The target is the acyl carrier protein of Thermotogae: MEKTSTIQEKVISVVADCLGMEAGEISGNSRFIEDLGADSLDLVDLVMELEDKFEVQISDSQASSFRTIDDVVKFISTLDEK

The starting antibody Fv, numbered sequentially along each chain, is: VH: QVQLQESGPGLVKPSETLSLTCTVSGFSSTNLQVHWVRQAPGKGLEWLGVILGKTFTIYNTPFTSRLTISVDTSKNQFSLKLSSVTAADTAVYYCARKAYRGKYHWGQGTLVTVSS VL: EIVLTQSPDFQSVTPKEKVTITCRASQSIGTLLHWYQQKPDQSPKLLIKHASTLMSGIPSRFSGSGSGTDFTLTINSLEAEDAATYYCQQVLGPVRTFGQGTKLEIK

Co-folded model of the target and the binder:
């Protein structure tokens, strides 16, 4: 695939795979717990998969602040700008 | 479709290490989340810990100094080691794998008796 | 540690009656509570996830409700095969905890 996916598209793909959902069911304002049905260990799994996908480290403090897809996208976007 | 089988010795002497293996067979996903739960005879369920991926573990507080959970991903084989056992560690031990959509696949359990 | 206290510990019930089991958490856990059924000599079986979502294959006579600290499992019109021990489990904390269990027997 030569097209460059947006950070949001990549985050949604990881989340969809981890939670067994289709990417079309997920939007930037989707809440992990209330809308996507994640529990605390699902969130740990998601963080681990995001770290792998984006080749970054995500602290426990930062991970605990993620409530929506947009929260993750914002964090990842900040790292790319540096 | 996915099946889990616990195995290990049925009898362990006090002060020794309890060692169990959980083998996961069937179609596997990339999401490897395996929990260990035990149940003393006639008692309730007690969560011991979980392993995520290859090395990330979380243990229930009373077990942090005695419990080790690990995995051999090439064999889909999960291990539990509990050191310095006493009679209070006598229980049926279960492994359970979390699957997609929040489903869990449980092994049938294996009884471990701690006795001289 | 998040402590879950179930009530009652034991209940003897008549078939076709409505049964209610409660689970109270020591702190708010939102809706992050599961209900399990365990029959004698069997592994636990997940009935309800996230307080109210019935798992595939579970009879519709089972339902769950609640949020925060107070949760209820309801069996509408009890069947003989529902004789079992029921456990709640919180999934808010990475360290999971179970309630002490509620045993249902048929009169």
């Amino acid at each position: 695939m030569e097209k460059t996916s947006t950070i949001q598209e990549k985050v949604i793909s990881v989340v969809a795979d981890c939670l067994g959902m289709e990417a079309g069911e997920i939007s930037g304002n989707s809440r992990f717990i209330e809308d996507l049905g994640a529990d605390s260990l699902d969130l740990v799994d998601l963080v681990m998969e995001l770290e792998d996908k984006f080749e970054v480290q995500i602290s426990d403090s930062q991970a605990s602040s993620f409530r929506t897809i947009d929260d993750v996208v914002k964090f990842i976007s900040t790292l790319d700008e540096k | 479709q996915v099946q889990l089988q616990e195995s290990g010795p049925g009898l362990v002497k006090p002060s020794e290490t309890l060692s169990l293996t959980c083998t996961v067979s069937g179609f596997s996903s990339t999401n490897l989340q395996v929990h260990w739960v035990r149940q003393a005879p006639g008692k309730g369920l007690e969560w011991l810990g979980v392993i995520l991926g290859k090395t990330f573990t979380i243990y229930n507080t009373p077990f942090t100094s005695r419990l080790t959970i690990s995995v051999d991903t090439s064999k889909n084989q999960f291990s539990l080691k509990l050191s310095s056992v006493t009679a209070a560690d006598t229980a049926v031990y279960y492994c359970a794998r979390k699957a997609y959509r929040g489903k869990y696949h449980w092994g049938q359990g294996t009884l471990v008796t701690v006795s001289s | 540690e998040i402590v879950l206290t179930q009530s009652p510990d034991f209940q003897s019930v008549t078939p076709k009656e409505k049964v209610t089991i409660t689970c109270r958490a020591s702190q708010s856990i939102g809706t992050l509570l599961h209900w399990y059924q365990q029959k004698p000599d069997q592994s636990p079986k997940l009935l309800i996830k996230h307080a109210s979502t019935l798992m595939s294959g579970i009879p519709s006579r089972f339902s769950g409700s609640g949020s925060g600290t107070d949760f209820t499992l309801t069996i509408n019109s009890l069947e003989a095969e529902d004789a079992a021990t029921y456990y709640c489990q919180q999934v808010l904390g990475p360290v999971r905890t179970f309630g002490q269990g509620t045993k249902l027997e048929i009169k």

All structures and changes in binding described here are the predictions of a computational model, not experimental observations.

The first design combines H:L52->H in the heavy chain's CDR-H2 with L:R96->Y in the light chain's CDR-L3, and computed binding goes down sharply. In the starting antibody, which serves as the baseline, H:L52 rests against V44 (target residues carry no prefix), while L:R96 forms a salt bridge with D39, hydrogen-bonds to S40 and touches L41. The variant cannot be placed reliably on the target. Tyrosine cannot replace the charge facing D39, and histidine is more polar than leucine, so either may be at fault.

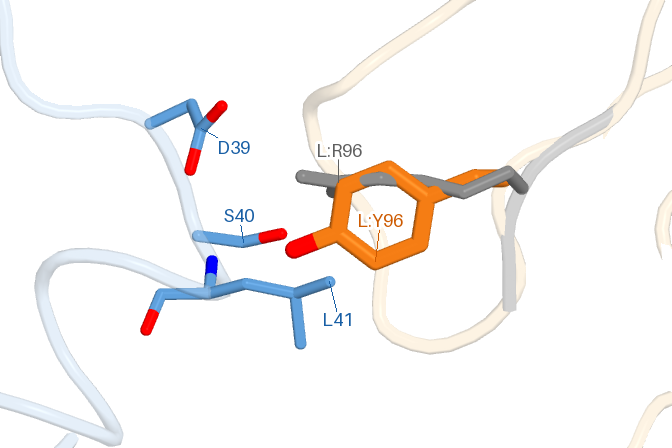
L:R96->Y overlaid on the baseline pose near D39, S40 and L41, with the old side chain gray, the new one orange and target residues blue. These views use one predicted model apiece and draw its polar contacts as dashes; the text goes by what most predictions agree on, which may be fewer bonds.

Pairing H:L52->Y with L:V91->R in CDR-L3 gives a design that is far less likely to bind, by the model. L:V91 ordinarily lies against D39 and hydrogen-bonds to S40 through its backbone. No dependable pose emerges, and one inference is that the larger side chains crowd the interface, despite the acidic partner available to arginine.

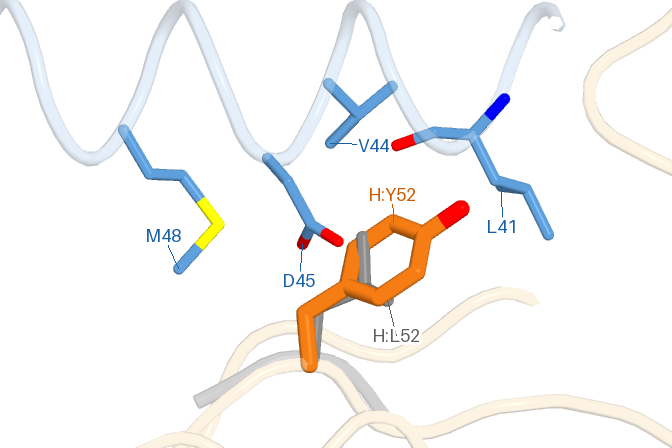
H:L52->Y overlaid on the baseline pose beside L41, V44, D45 and M48.

The combination of H:N31->R in CDR-H1 and H:R101->Y in CDR-H3 is predicted to be beneficial. Both original residues only graze the target. H:R31 now forms salt bridges with D45 and E49, acidic residues one helical turn apart that suit a long, positive side chain. H:Y101 settles against G20 and M21 and makes a backbone hydrogen bond with G20, while L:H50 gains a hydrogen bond to the G37 backbone. The credit cannot be divided, and both mutations enter the baseline.

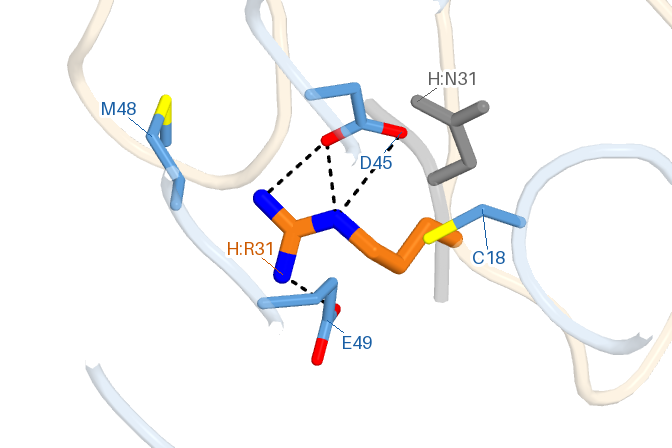
H:N31->R with target residues C18, D45, M48 and E49.

A design carrying H:R31->K, H:F56->M and L:V91->W underperforms badly in silico. It alters the arginine bridging D45 and E49, the CDR-H2 ring covering V44 and M48, and the valine beside D39. Lysine keeps the charge and methionine stays hydrophobic, which casts suspicion on the bulky tryptophan, but without a trustworthy pose this is conjecture.

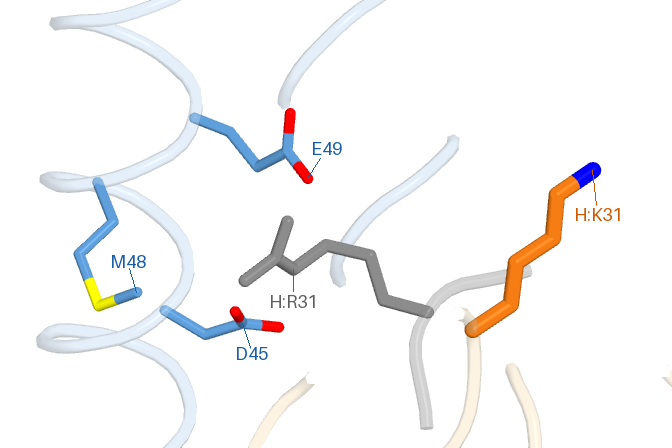
H:R31->K overlaid on the baseline pose near D45, M48 and E49.

Together, H:F56->Y and L:G93->S in CDR-L3 are predicted to be neutral. Tyrosine covers V44 and M48 as phenylalanine does, and serine preserves the hydrogen bond to S40, which comes from the backbone. L:P94 gains a contact with S40 to no evident advantage, and the baseline stands.

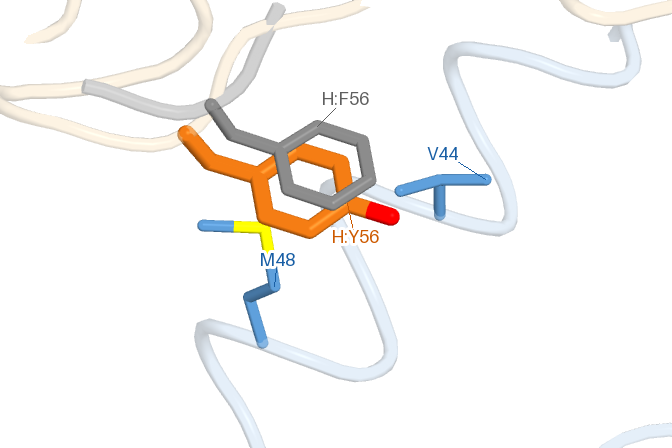
H:F56->Y with target residues V44 and M48.

With H:T30->S, L:G93->S and L:R96->W, the antibody is predicted to bind more weakly. Neither residue at H:30, in CDR-H1, engages the target steadily. Tryptophan loses the arginine's contacts with D39, S40 and L41, and L:S93 now only brushes S40. Since that serine keeps its hydrogen bond in the preceding design, replacing the arginine is the likelier cause.

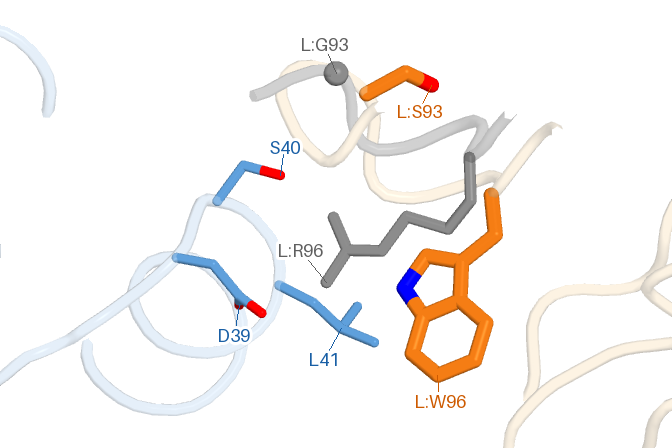
L:R96->W and L:G93->S beside D39, S40 and L41.

Combining H:T30->S with H:F56->Y leaves computed binding about the same. H:S30 has no stable partner, and the aromatic ring again lies over V44 and M48. This hydrophobic patch seems indifferent to the added hydroxyl, and the design is not adopted.

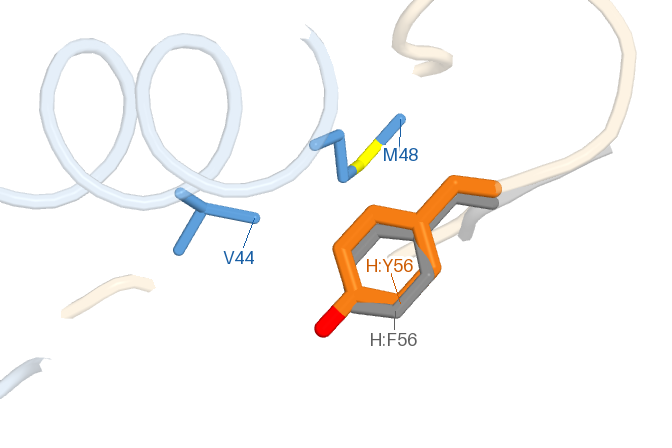
The H:F56->Y substitution beside V44 and M48.

The design with H:F56->L and, in CDR-L2, L:H50->K underperforms the baseline in silico. Leucine loses M48 and scarcely reaches V44, suggesting that it covers this patch less well than a ring does. Lysine stays against G37 but lacks the histidine's hydrogen bond to that backbone, and H:Y101 loses its backbone bond with G20. Both mutations may contribute.

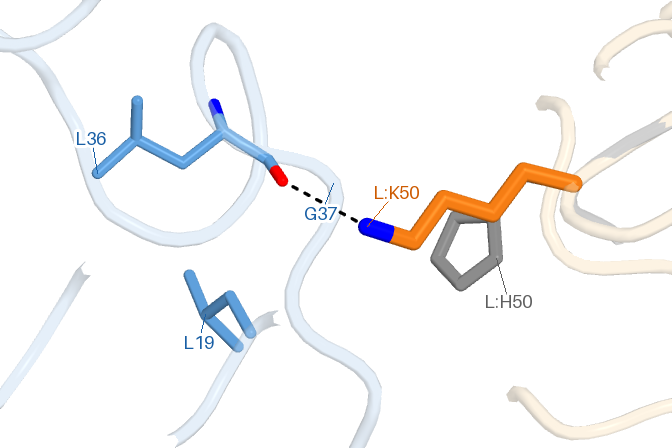
L:H50->K near L19, L36 and G37, with the baseline antibody overlaid on the new pose.

Introducing H:R31->Y and L:R96->L is predicted to be strongly deleterious. The arginines they replace pair with D45 and E49 on one side and D39 on the other. The model finds no convincing arrangement for the variant, plausibly because uncharged side chains cannot sustain either set of salt bridges.

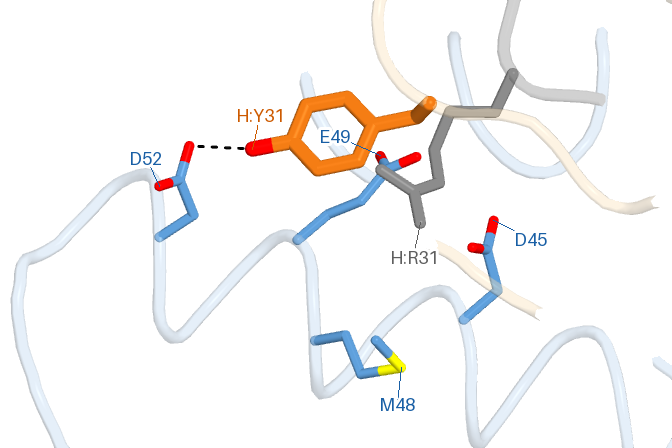
H:R31->Y with target residues D45, M48, E49 and D52.

When H:T30->S is joined by H:Y100->S in CDR-H3 and L:L92->F in CDR-L3, computed binding goes up. H:Y100 simply leans on G20, whereas serine keeps that contact and adds a hydrogen bond to its backbone, which a small polar residue is well suited to approach. Next door, H:Y101 exchanges its backbone bond with G20 for a hydrogen bond to E25. H:S30 only skims D17, and L:F92 retains the backbone bond to S40. The contacts point toward H:S100, though it is not tested alone, and all three mutations are carried forward.

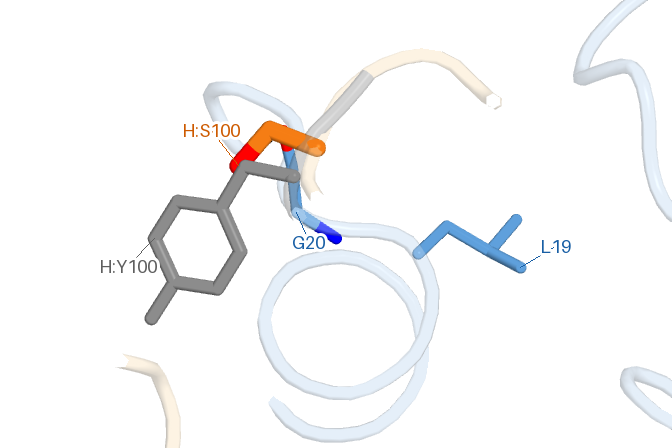
H:Y100->S with target residues L19 and G20.

On this baseline, H:R31->K, H:V50->W and L:F92->V make the antibody much less likely to bind, by the model. Beforehand, H:R31 pairs with D45 and E49, H:V50 in CDR-H2 touches L41, and the L:F92 backbone bonds to S40. The variant has no reliable pose. Tryptophan may be too large for the space beside L41, although lysine at H:31 has now appeared twice in such designs and cannot be cleared.

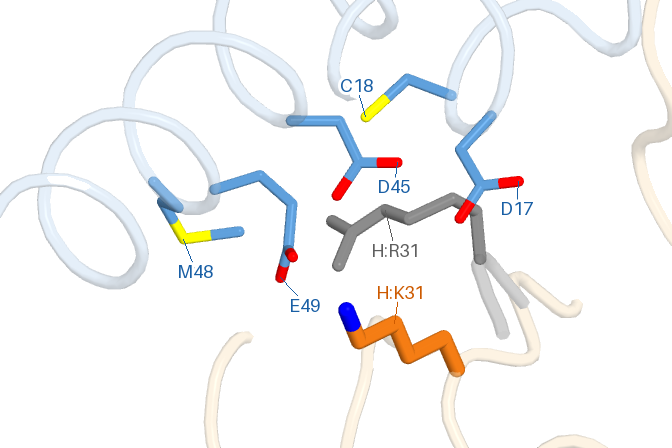
H:R31->K overlaid on the baseline pose near D17, C18, D45, M48 and E49.

The CDR-H2 pair H:L52->I and H:F56->N is predicted to bind far more weakly. Isoleucine contacts L41 and D45 in place of V44, and the small, polar asparagine hardly meets M48. L:L32 also loses its contact with D39, and L:V91 its bond to the S40 backbone. Uncovering the hydrophobic patch may therefore unsettle the light chain as well.

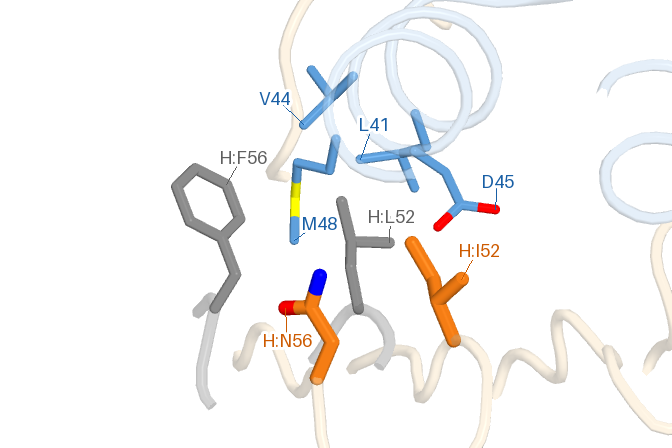
H:L52->I and H:F56->N beside L41, V44, D45 and M48.

With H:Q33->S in CDR-H1 and L:R96->K, computed binding goes down steeply. Lysine reproduces the arginine's contacts with D39, S40 and L41. Serine, however, gives up the glutamine's contact with L41 and hydrogen bond to D42, bonding to D45 instead. H:K98 loses its salt bridge with D39 while gaining contacts with L19 and G37, H:F56 leaves V44, and H:S100 no longer rests on G20. Shortening H:Q33 may drive this rearrangement, but the lysine is not thereby shown to be harmless.

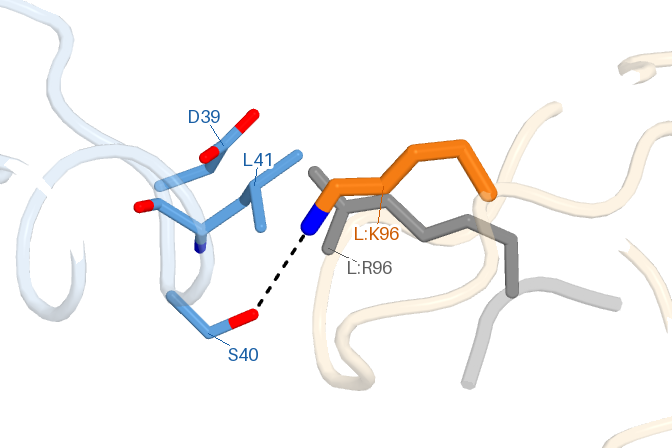
L:R96->K with target residues D39, S40 and L41.

A design with the adjacent CDR-L3 mutations L:G93->S and L:P94->N outperforms the baseline in silico. Proline makes only glancing contact with S40 and L41, whereas asparagine hydrogen-bonds to the former and fits against the latter. L:S93 keeps the existing backbone bond to S40. Because that serine appears earlier in a neutral design, the asparagine's polar amide is the more probable source of the gain. Both mutations are retained.

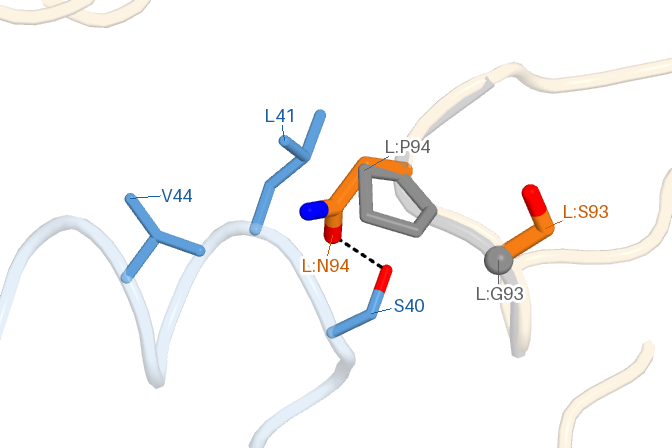
L:P94->N and L:G93->S beside S40, L41 and V44.

The mutations H:R31->E and H:L52->V are jointly predicted to be deleterious. Glutamate forfeits the salt bridges with D45 and E49 and finds no steady partner, as expected of an acid facing other acids. H:L52 spans V44 and M48 in this baseline, and the shorter valine keeps M48 but trades V44 for D45. Either change could account for the decline.

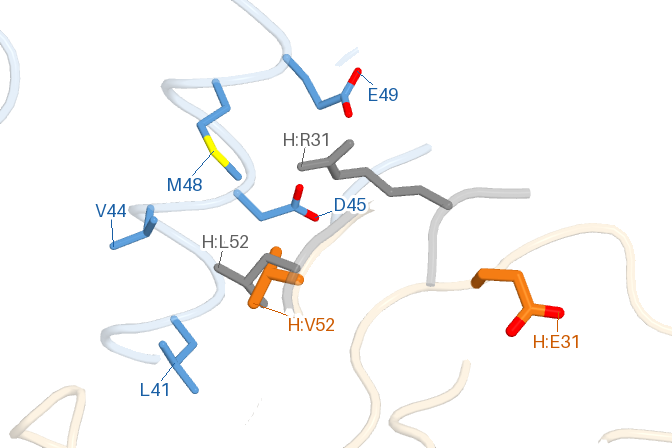
H:L52->V and H:R31->E beside L41, V44, D45, M48 and E49.

A design containing H:S28->T, H:F56->Y and L:V95->I roughly matches the baseline in silico. Positions H:28 in CDR-H1 and L:95 in CDR-L3 make no lasting contact before or after mutation, and tyrosine once more preserves the packing against V44 and M48. None of these conservative changes is kept.

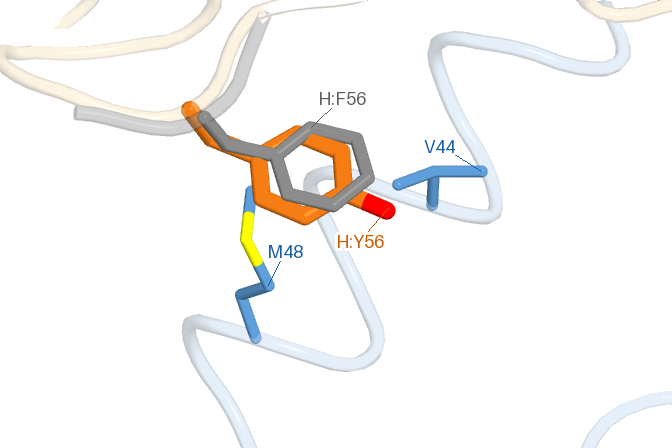
Close-up of H:F56->Y with V44 and M48.

Combining H:R31->E, L:L32->E and L:F92->S makes the antibody less likely to bind, by the model. H:E31 puts a negative charge near E49, where arginine had formed a salt bridge. In CDR-L1, leucine's packing against I33 and D39 dwindles to marginal contact, consistent with glutamate being a poor partner for a hydrophobic residue and an acid. L:S92 keeps the backbone bond to S40, so the glutamates are the more plausible culprits.

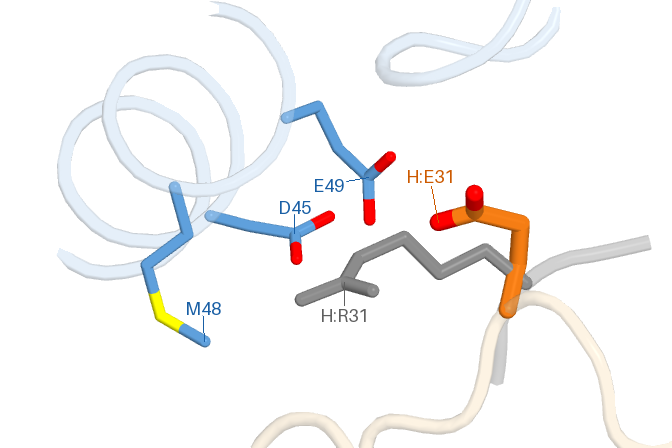
H:R31->E with target residues D45, M48 and E49.

The design with H:L52->V and L:N94->G is predicted to bind much more weakly. Valine touches D45 instead of V44 and M48, and glycine has no side chain to maintain the asparagine's contacts with S40 and L41. L:V91 and L:S93 also lose backbone hydrogen bonds to S40, and H:S100 loses its packing against G20. The drop is larger than in the other design with this valine, which hints that L:N94 supports the surrounding network.

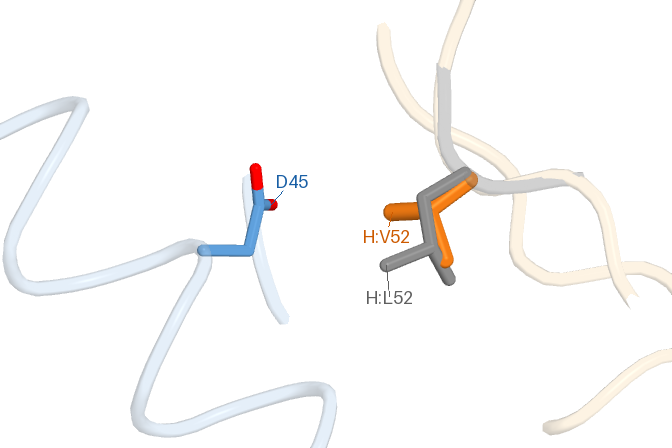
H:L52->V near D45, with the baseline antibody overlaid on the new pose.

The best design overall carries H:T30->S, H:N31->R, H:Y100->S, H:R101->Y, L:L92->F, L:G93->S and L:P94->N. It is predicted to bind far more tightly than the starting antibody, although its interface is modelled with only moderate confidence.

Its sequence is: VH: QVQLQESGPGLVKPSETLSLTCTVSGFSSSRLQVHWVRQAPGKGLEWLGVILGKTFTIYNTPFTSRLTISVDTSKNQFSLKLSSVTAADTAVYYCARKASYGKYHWGQGTLVTVSS VL: EIVLTQSPDFQSVTPKEKVTITCRASQSIGTLLHWYQQKPDQSPKLLIKHASTLMSGIPSRFSGSGSGTDFTLTINSLEAEDAATYYCQQVFSNVRTFGQGTKLEIK

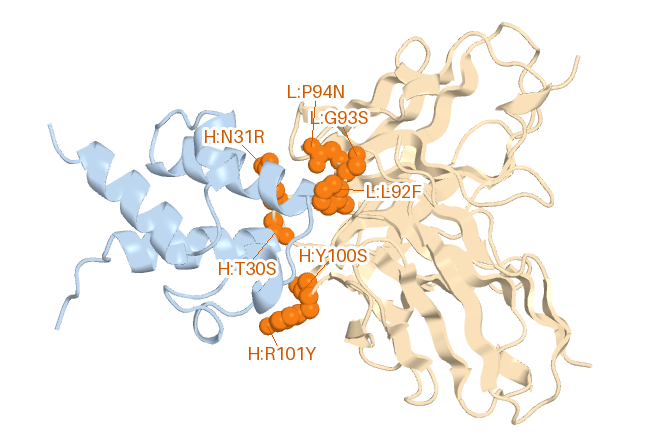
The whole final complex, with the target pale blue, the antibody pale orange and the side chains that differ from the start as orange spheres.

The predictions favor a binder that meets this target's acidic residues with positive charge: H:R31 at D45 and E49, H:K98 at D39 and D42, and L:R96 at D39. They also favor closely fitted hydrophobic side chains, with H:V50 against L41, L:L32 against I33, and H:L52 alongside phenylalanine or tyrosine at H:56 over V44 and M48.

Hydrogen bonds complete the preferred interface. S40 is held by the backbone of L:91 to L:93 and by L:N94 and L:R96, while L:H50 bonds to the G37 backbone. A small polar residue at H:100 suits G20, and tyrosine at H:101 engages G20, M21, E22 and E25 in the final model. H:Q33 also appears worth preserving.

The model disfavors designs that put acids at H:31 or L:32, replace L:R96 or H:L52, remove the ring at H:56, reduce L:N94 to glycine, or add bulk at H:50 or L:91. Even lysine in place of arginine is not established as safe. Because every design changes several residues at once, each of these preferences remains an inference.